# Editing an antibody Fv against ribosomal protein uL23

The target was uL23 from Spirochaetota, a protein of the large ribosomal subunit. Its site combined a strand and loop near the N-terminus, neighbouring helices, and a long loop rich in aromatic and basic residues. All structures and binding effects described here were computed, and none was measured.

Target sequence: MKLEYHNIIYKPAFNEKSTNLQGQNKYTFYIHQDANKKMVAEAVSNLFNVKVINVNIVNLPRKAKQRDRFHPGFTNFRKKAIVTIAKGQQIKELIVE

Starting Fv: VH: QVQLQESGPGLVKPSETLSLTCAVSGYSIKSEPSWGWIRQPPGKGLEWIGSIYSSGRTLYNPSLKSRVTISVDTSKNQFSLKLSSVTAADTAVYYCAGLDDELDNFYNWGQGTLVTVSS VL: QSVLTQPPSVSAAPGQKVTISCSGSSSDIRYYNVSWYQQLPGTAPKLLIYDDSNRASGIPDRFSGSKSGTSATLGITGLQTGDEADYYCGTYIILLGIVFGGGTKLEIK

Co-folded model of the target and the binder:
Amino acid sequence: MKLEYHNIIYKPAFNEKSTNLQGQNKYTFYIHQDANKKMVAEAVSNLFNVKVINVNIVNLPRKAKQRDRFHPGFTNFRKKAIVTIAKGQQIKELIVE
Amino acid sequence: QVQLQESGPGLVKPSETLSLTCAVSGYSIKSEPSWGWIRQPPGKGLEWIGSIYSSGRTLYNPSLKSRVTISVDTSKNQFSLKLSSVTAADTAVYYCAGLDDELDNFYNWGQGTLVTVSS
Amino acid sequence: QSVLTQPPSVSAAPGQKVTISCSGSSSDIRYYNVSWYQQLPGTAPKLLIYDDSNRASGIPDRFSGSKSGTSATLGITGLQTGDEADYYCGTYIILLGIVFGGGTKLEIK
Repeated sequence: MKLEYHNIIYKPAFNEKSTNLQGQNKYTFYIHQDANKKMVAEAVSNLFNVKVINVNIVNLPRKAKQRDRFHPGFTNFRKKAIVTIAKGQQIKELIVE
Repeated sequence: QVQLQESGPGLVKPSETLSLTCAVSGYSIKSEPSWGWIRQPPGKGLEWIGSIYSSGRTLYNPSLKSRVTISVDTSKNQFSLKLSSVTAADTAVYYCAGLDDELDNFYNWGQGTLVTVSS
Repeated sequence: QSVLTQPPSVSAAPGQKVTISCSGSSSDIRYYNVSWYQQLPGTAPKLLIYDDSNRASGIPDRFSGSKSGTSATLGITGLQTGDEADYYCGTYIILLGIVFGGGTKLEIK
């Protein structure tokens, strides 16, 4: 499979749990369903100019997600990656200011 | 029924700070997930300014990020936009909106307010 | 130049159908969650379609969204004069944030 980096990494997760992991140098991304750890590590390293230490991939359920009355519908994301970067580095685009 | 209403000065002088608030009614902003600001220059397309997510995280359009601040006032059930050092290019209709933080779409919009930057 | 490209305008007669395309100039739109917005003259935009193909609450089924090849497509059938509006696609792109297409003006002849 041949994917450009911006087609491997879709977007950061912006929820509280994902934001709290940043204190452990961990960043969470929604990723392409066919992406593996190596592809994610390469993509994050190149997109953000950081050294990736580890990648954990989480498969998400395909079930319809119950939304509140303001956000009815589904999410199409089927995979996340939790990416650990080298101590002393940060992904500046994603840090809380 | 959740409603959003922008308010603020319609005229701002160049180099000053544009300041808008969005009042949220029919729901507590403390328990609501995420919000954003979008603008539209007259006769032109939509431009995302920035968002504030349920985590407290803010994200800004890279072309504006040095000039933008988005904040929440839970005691007034409002969120706000400040855009510093404005020029005539910042003249636009400004919208506040509710944001789906997983899909990054705007499912509920205020009516918009025109802000003119002029001497 | 917009990151998301839409035709500037399309036109059709009442009762007919149209499609409006949205393509990424440097991003493969197939891999993004695309939303569509309708902006009637003098009003705020309204969400029509989210996550490529899901209709927002209250949107009639003559509005549809799909992806084909390297583009996303909004389809509108049974055109009515009240559909005359500007239509925008939107998505999130890593490093850029939320981006909108340039908009497509739908004229009903």

Numbering is sequential along each chain. Antibody residues are marked HC (heavy chain) or LC (light chain), and unmarked residues belong to the target. Each design was built on, and compared with, the baseline: the best design up to that point, initially the starting Fv.

## 1. LC positions 32 and 52

The first design changed LC tyrosine 32 to leucine and LC aspartate 52 to tyrosine. In CDR-L1, LC Tyr32 had hydrogen-bonded to the His6 backbone, while LC Asp52 in CDR-L2 had grazed Asn76.

Predicted affinity rose, and both edits entered the baseline. LC Leu32 and LC Ile94 now packed against Tyr10, whereas LC Tyr52 had no stable contact. Nonpolar cover for the Tyr10 ring may have helped, although neither edit was tested alone.

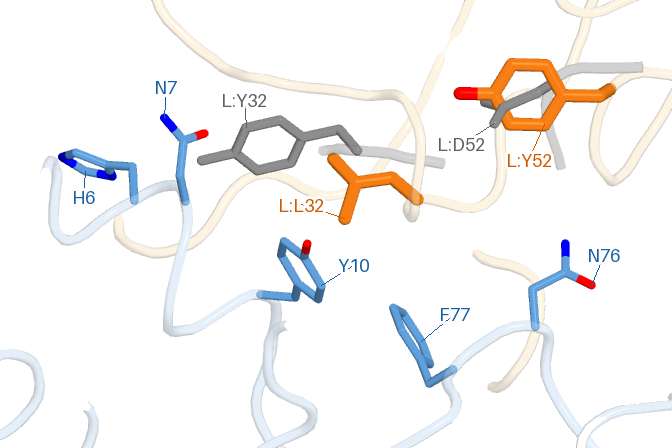
LC tyrosine 32 to leucine and LC aspartate 52 to tyrosine near His6, Tyr10 and Asn76, with old side chains gray, new ones orange and target residues blue. Dashes in these pictures mark polar contacts in a single prediction; the text goes by what most predictions agree on, which may be fewer bonds.

## 2. HC position 107 and LC positions 28 and 31

HC tyrosine 107 to lysine accompanied LC aspartate 28 to glycine and LC tyrosine 31 to glycine. HC Tyr107 had rested on Phe70, LC Asp28 had made a backbone hydrogen bond to Asn7, and LC Tyr31 had packed against Tyr10 and His32.

Predicted affinity was essentially unchanged, so the baseline stood. All three replacements made only marginal contact, but HC Trp35 reached Phe70 and new backbone hydrogen bonds formed to Arg69 and Lys11, perhaps offsetting the losses.

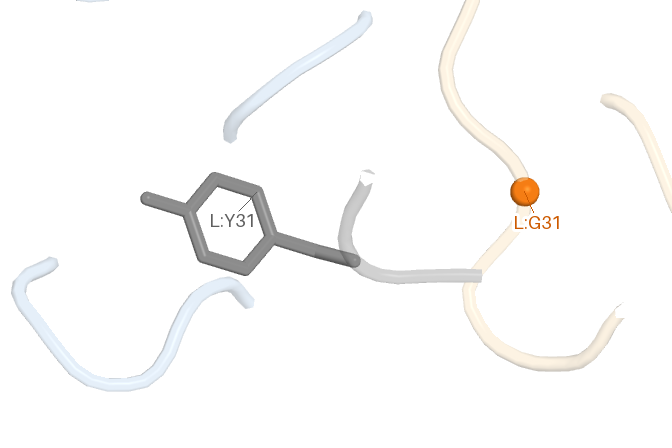
LC tyrosine 31 to glycine, with the old binder superposed on the new pose and no target residue near enough to draw.

## 3. HC position 100

HC aspartate 100 to asparagine neutralised a CDR-H3 residue that had formed a salt bridge with Arg67.

Predicted affinity held level, and the edit was dropped. HC Asn100 packed against His71, and LC Tyr50 against Gly73. The salt bridge was apparently replaceable.

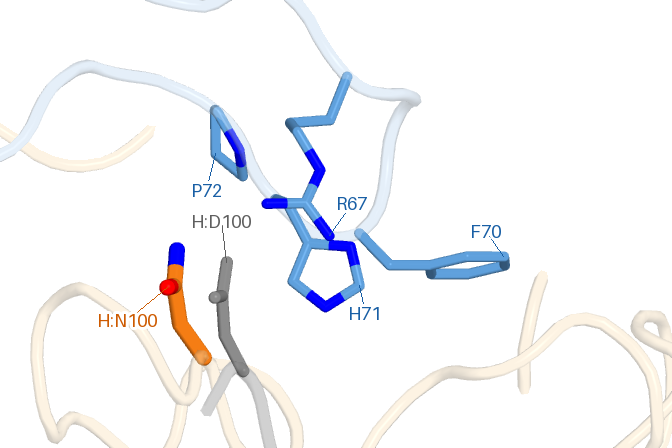
HC aspartate 100 to asparagine, shown with Arg67, Phe70, His71 and Pro72.

## 4. LC positions 27, 32 and 95

The LC edits were serine 27 to aspartate, leucine 32 to glycine and leucine 95 to serine. LC Ser27 had brushed Asn7, LC Leu32 had covered Tyr10, and LC Leu95 in CDR-L3 had lain against Phe48.

Predicted affinity fell, leaving the baseline in place. The pose shifted, none of the new residues held a firm contact, and LC Tyr31 also left Tyr10. Removing leucines from two aromatic surfaces was a plausible, though unisolated, cause.

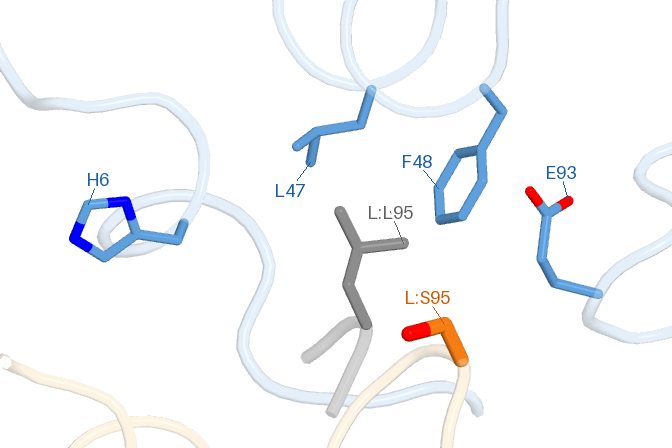
LC leucine 95 to serine beside His6, Leu47, Phe48 and Glu93.

## 5. LC position 33

LC asparagine 33 to leucine replaced a CDR-L1 residue in light contact with Asn76 and Phe77.

The edit lowered predicted affinity and was discarded. LC Leu33 found no lasting partner, and LC Ile94 lost its packing on Tyr10. The asparagine may have helped to position the surrounding loops.

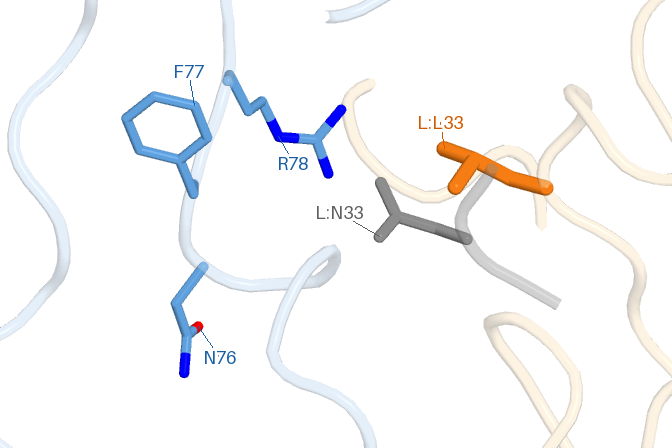
LC asparagine 33 to leucine near Asn76, Phe77 and Arg78.

## 6. HC position 57

HC arginine 57 to threonine shortened a CDR-H2 side chain. The arginine had hydrogen-bonded to Thr19 and the backbones of Ala13 and Leu94, and had packed against Phe14 and Val96.

Predicted affinity rose, making this the new baseline. HC Thr57 packed against Phe14 and Leu94, HC Leu103 gained contact with Thr75, and LC Leu32 formed a backbone hydrogen bond to Asn76. A compact, uncharged residue probably suited this largely nonpolar patch, since arginine is costly to immobilise and strip of water.

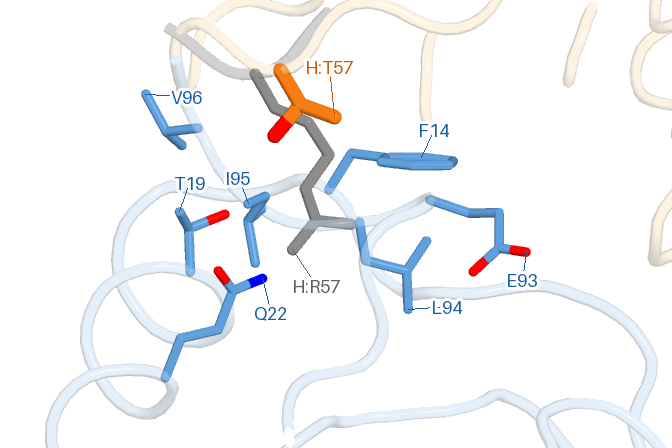
HC arginine 57 to threonine among Phe14, Thr19, Leu94 and Val96.

## 7. HC position 59 and LC position 93

HC leucine 59 to alanine was paired with LC isoleucine 93 to tyrosine. HC Leu59 had packed against Phe14, while LC Ile93 had only skimmed Tyr10.

A fall in predicted affinity left the baseline unchanged. In a shifted pose, HC Ala59 merely grazed Ile95 and LC Tyr93 grazed His6, while LC Ser26 lost its backbone hydrogen bond to His6. Either reduced cover on Phe14 or added bulk in CDR-L3 could have been responsible.

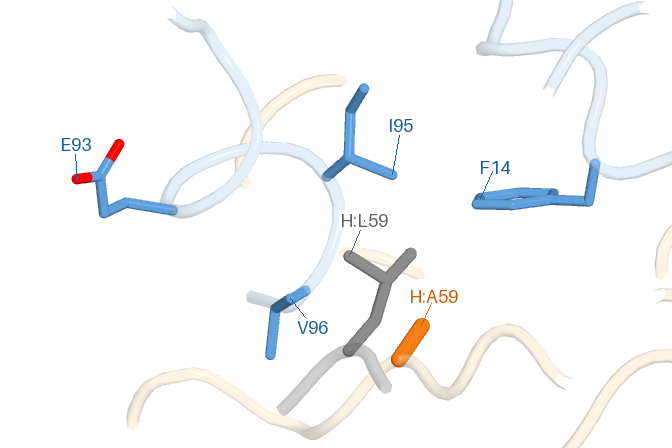
HC leucine 59 to alanine, with Phe14, Glu93, Ile95 and Val96.

## 8. HC positions 103 and 104 and LC position 28

This design combined HC leucine 103 to phenylalanine, HC aspartate 104 to threonine and LC aspartate 28 to tryptophan. HC Leu103 had contacted Thr75, HC Asp104 had packed against Lys11 and formed a salt bridge with it, and LC Asp28 had bonded through its backbone to Asn7.

Predicted affinity fell sharply, and the edits were abandoned. HC Phe103 reached Phe74 and Thr75, but HC Thr104 and LC Trp28 were left with glancing contacts. Loss of the charge partner for Lys11 was a likely contributor, although the other edits may have shared the cost.

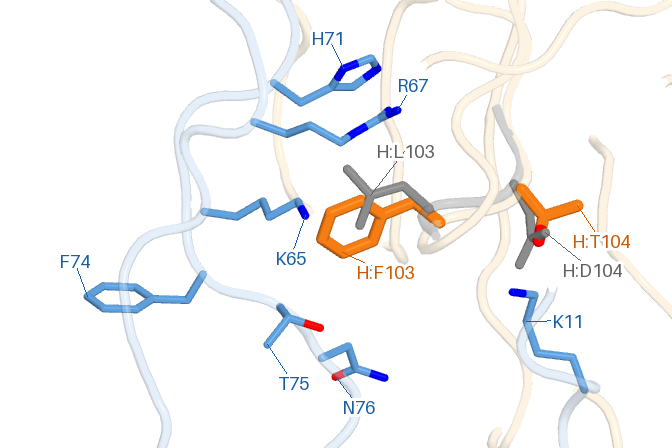
HC leucine 103 to phenylalanine and HC aspartate 104 to threonine near Lys11, Phe74 and Thr75.

## 9. HC position 53 and LC positions 31 and 33

HC tyrosine 53 to methionine joined LC tyrosine 31 to isoleucine and LC asparagine 33 to serine. Previously, HC Tyr53 had packed against Phe14, LC Tyr31 against Tyr10 and His32, and LC Asn33 had hydrogen-bonded to the Asn76 backbone.

The fall in predicted affinity was large, and the baseline was retained. HC Met53 stayed on Phe14, but the pose moved, both new LC residues lacked stable contacts, and backbone bonds to His6 and Asn7 disappeared. This suggested that CDR-L1 had lost its seating.

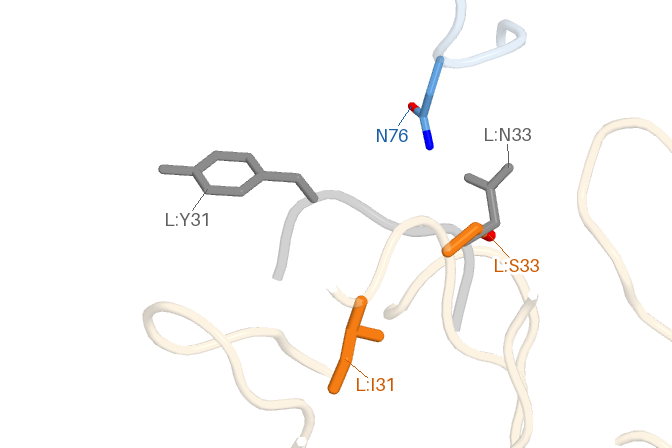
LC tyrosine 31 to isoleucine and LC asparagine 33 to serine near Asn76, with the old binder superposed on the new pose.

## 10. HC position 53 and LC position 31

The edits were HC tyrosine 53 to leucine, at the Phe14 contact, and LC tyrosine 31 to valine, at the contact with Tyr10 and His32.

Predicted affinity fell, and neither was kept. With the pose displaced, HC Leu53 touched Phe14, Asn15 and Glu16, LC Val31 had no steady partner, and HC Ser55 lost its hydrogen bonds to Phe14 and Thr19. Since glycine at LC 31 had been tolerated in design 2, losing that ring could not readily explain the result alone.

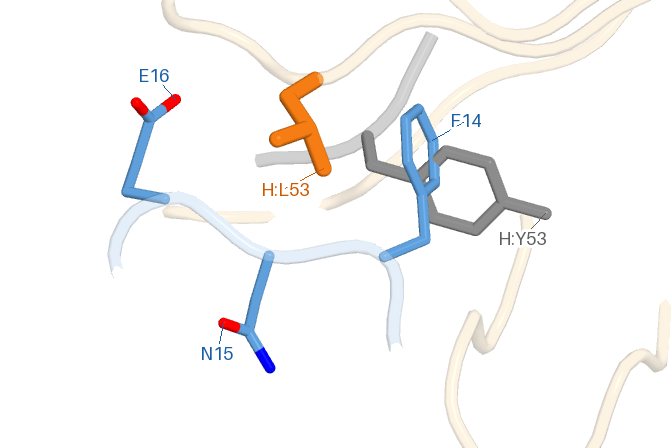
HC tyrosine 53 to leucine beside Phe14, Asn15 and Glu16, with the old binder superposed on the new pose.

## 11. LC position 54

LC asparagine 54 to aspartate added a charge in CDR-L2, where the asparagine had just reached Pro72.

Predicted affinity scarcely moved, and the baseline stayed. LC Asp54 made no persistent contact, as befitted a peripheral position.

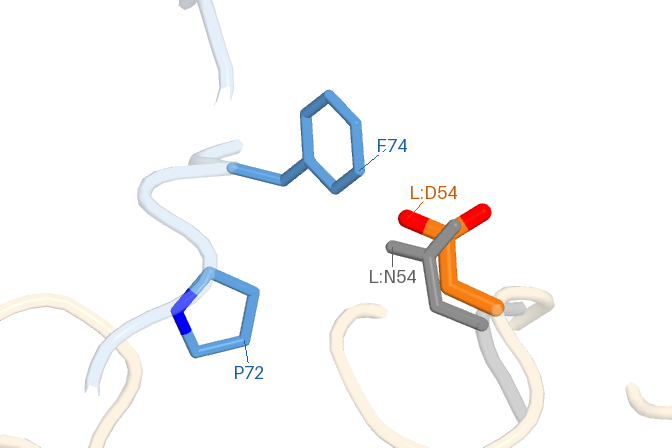
LC asparagine 54 to aspartate near Pro72 and Phe74.

## 12. HC position 102 and LC position 54

HC glutamate 102 to glycine was combined with LC asparagine 54 to aspartate. HC Glu102 had lightly touched Lys11 and Phe77, and LC Asn54 had grazed Pro72.

Predicted affinity remained about the same, and the pair was set aside. HC Gly102 made only slight contacts, LC Asp54 formed a salt bridge with Lys65, and HC Leu103 left Thr75. Charge pairing with this loop again appeared to matter little.

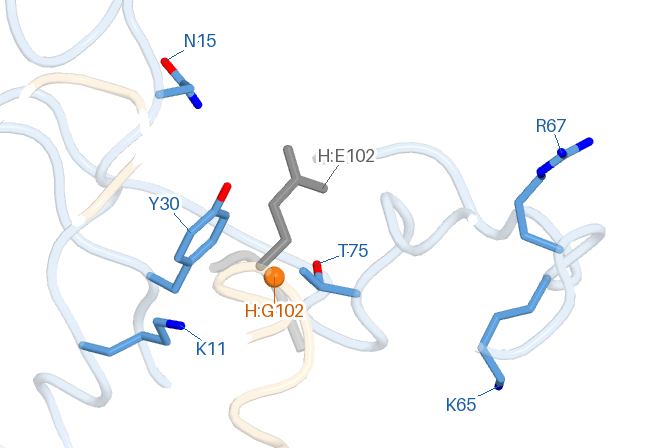
HC glutamate 102 to glycine, shown with Lys11, Lys65, Arg67 and Thr75.

## 13. HC positions 53, 55 and 101

The HC edits were tyrosine 53 to phenylalanine, serine 55 to asparagine and aspartate 101 to glutamine. HC Tyr53 had packed against Phe14. HC Ser55 had lain against Thr19, hydrogen-bonding to it and to the Phe14 backbone, and HC Asp101 had made a backbone hydrogen bond to Lys11.

Predicted affinity rose, and all three edits passed into the baseline. HC Phe53 and HC Gln101 preserved their predecessors' contacts, while HC Asn55 kept the Thr19 bond and packed against Phe14, Thr19 and Val96. This broader packing may have outweighed the loss of LC Tyr92 from Phe14 and HC Leu103 from Thr75, but no edit could be credited individually.

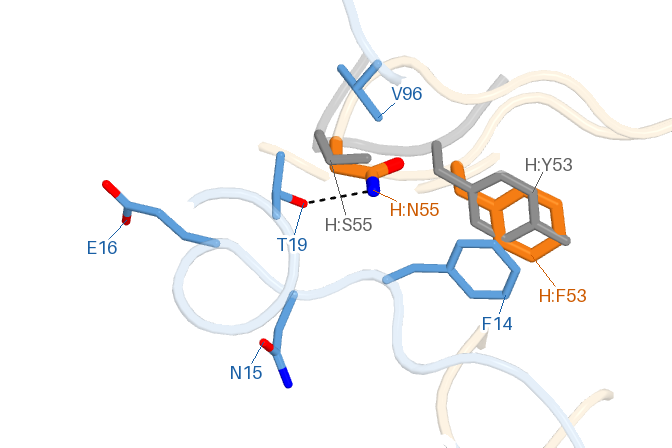
HC serine 55 to asparagine and HC tyrosine 53 to phenylalanine around Phe14, Thr19 and Val96.

## 14. LC positions 33, 54 and 93

The LC received asparagine 33 to aspartate, asparagine 54 to aspartate and isoleucine 93 to tyrosine. LC Asn33 had brushed Asn76 and Phe77, LC Asn54 had had no stable contact, and LC Ile93 had skimmed Tyr10.

Predicted affinity fell steeply, so the baseline held. None of the replacements engaged firmly. LC Ile94 lost its packing on Tyr10 and Lys11, as did HC Asp104 on Lys11. Because LC Asp54 had been neutral alone, the other two edits were the likelier sources of disturbance.

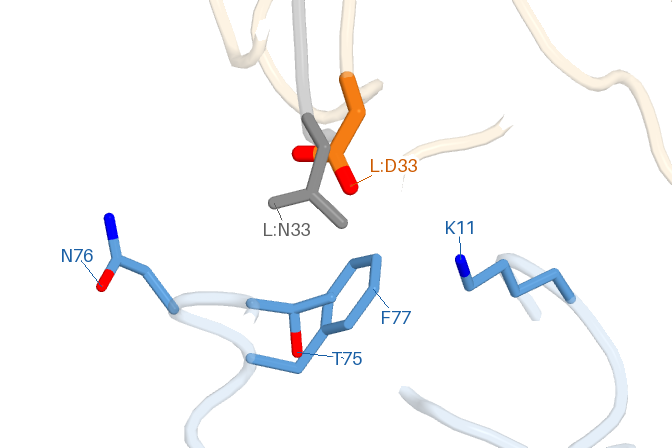
LC asparagine 33 to aspartate near Lys11, Thr75, Asn76 and Phe77.

## 15. LC positions 27 and 92

LC serine 27 to lysine accompanied LC tyrosine 92 to glutamate. LC Ser27 had bordered His6 and Asn7, while LC Tyr92 in CDR-L3 had packed against Lys11 and Pro12.

There was a large fall in predicted affinity, and both edits were rejected. LC Lys27 packed against His6, but LC Ser26 lost its backbone bond there. LC Glu92 touched Lys11 without forming a salt bridge and no longer covered Pro12. An aromatic face probably suited this surface better than a carboxylate, although the lysine edit may also have contributed.

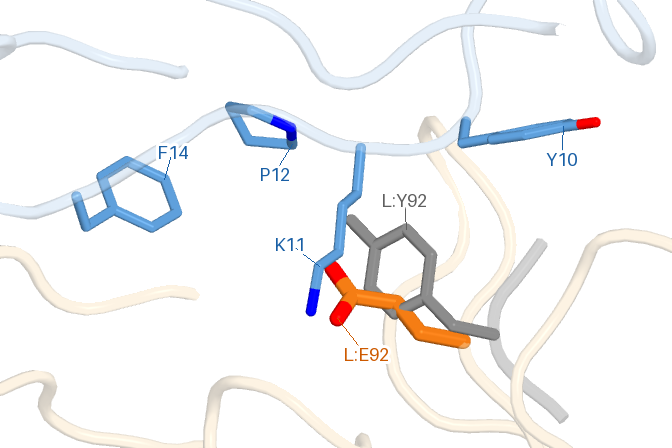
LC tyrosine 92 to glutamate against Tyr10, Lys11, Pro12 and Phe14.

## 16. HC position 27 and LC positions 28 and 31

HC tyrosine 27 to phenylalanine was joined by LC aspartate 28 to isoleucine and LC tyrosine 31 to phenylalanine. HC Tyr27 in CDR-H1 had lacked stable contacts, LC Asp28 had bonded through its backbone to Asn7, and LC Tyr31 had packed against Tyr10 and His32.

Predicted affinity fell far below the baseline, which was retained. The pose shifted, bringing HC Phe27 onto Phe70 and LC Ile28 onto Glu4, while LC Phe31 had no lasting contact and LC Ser26 lost its bond to His6. As glycines at both LC positions had been tolerated, the bulkier hydrophobic pair may have rearranged CDR-L1.

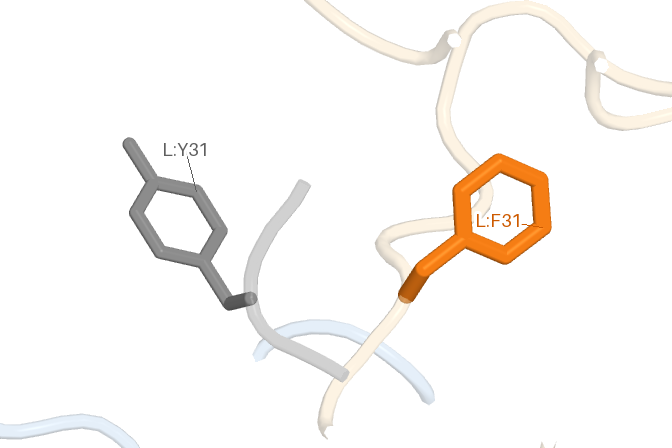
LC tyrosine 31 to phenylalanine, with the old binder superposed on the new pose and no target residue within drawing range.

## The best design and the preferences of the site

Design 13 was the best overall, carrying LC Leu32 and Tyr52 with HC Phe53, Asn55, Thr57 and Gln101. Its predicted affinity was far above that of the starting Fv, although confidence in the modelled interface was moderate.

Final Fv: VH: QVQLQESGPGLVKPSETLSLTCAVSGYSIKSEPSWGWIRQPPGKGLEWIGSIFSNGTTLYNPSLKSRVTISVDTSKNQFSLKLSSVTAADTAVYYCAGLDQELDNFYNWGQGTLVTVSS VL: QSVLTQPPSVSAAPGQKVTISCSGSSSDIRYLNVSWYQQLPGTAPKLLIYDYSNRASGIPDRFSGSKSGTSATLGITGLQTGDEADYYCGTYIILLGIVFGGGTKLEIK

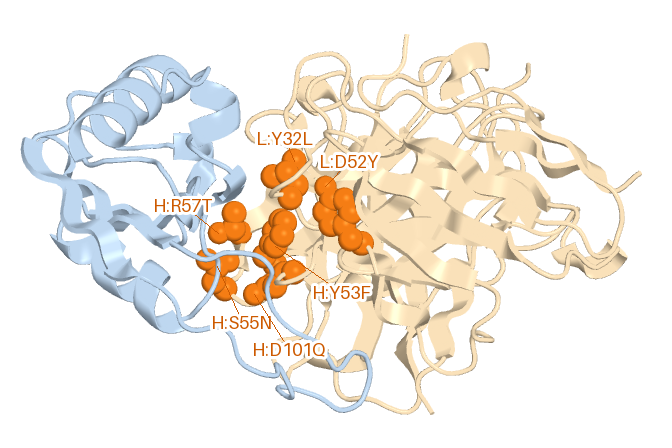
The final complex, with the target pale blue, the binder pale orange and side chains differing from the start as orange spheres.

The predictions favoured surrounding Phe14 with uncharged side chains: an aromatic ring at HC 53, asparagine at HC 55 to bond with Thr19, leucine at HC 59 and, most directly supported, threonine over arginine at HC 57. The stretch from Tyr10 to Pro12 was best served by LC Leu32, Tyr92 and Ile94, with LC Leu95 covering Leu47 and Phe48 and HC Asp104 pairing with Lys11. These assignments rested largely on combined edits. Salt bridges to Lys65 and Arg67 offered no clear predicted advantage.

The predictions argued against replacing LC Asn33 and, less directly, against bulky hydrophobic residues at LC 28, tyrosine at LC 93, glutamate at LC 92, or shortening the leucines that covered Tyr10, Phe14 and Phe48. Overall, they favoured close, uncharged packing on these aromatic residues, an acidic partner for Lys11, and a CDR-L1 that kept its backbone hydrogen bonds to His6 and Asn7.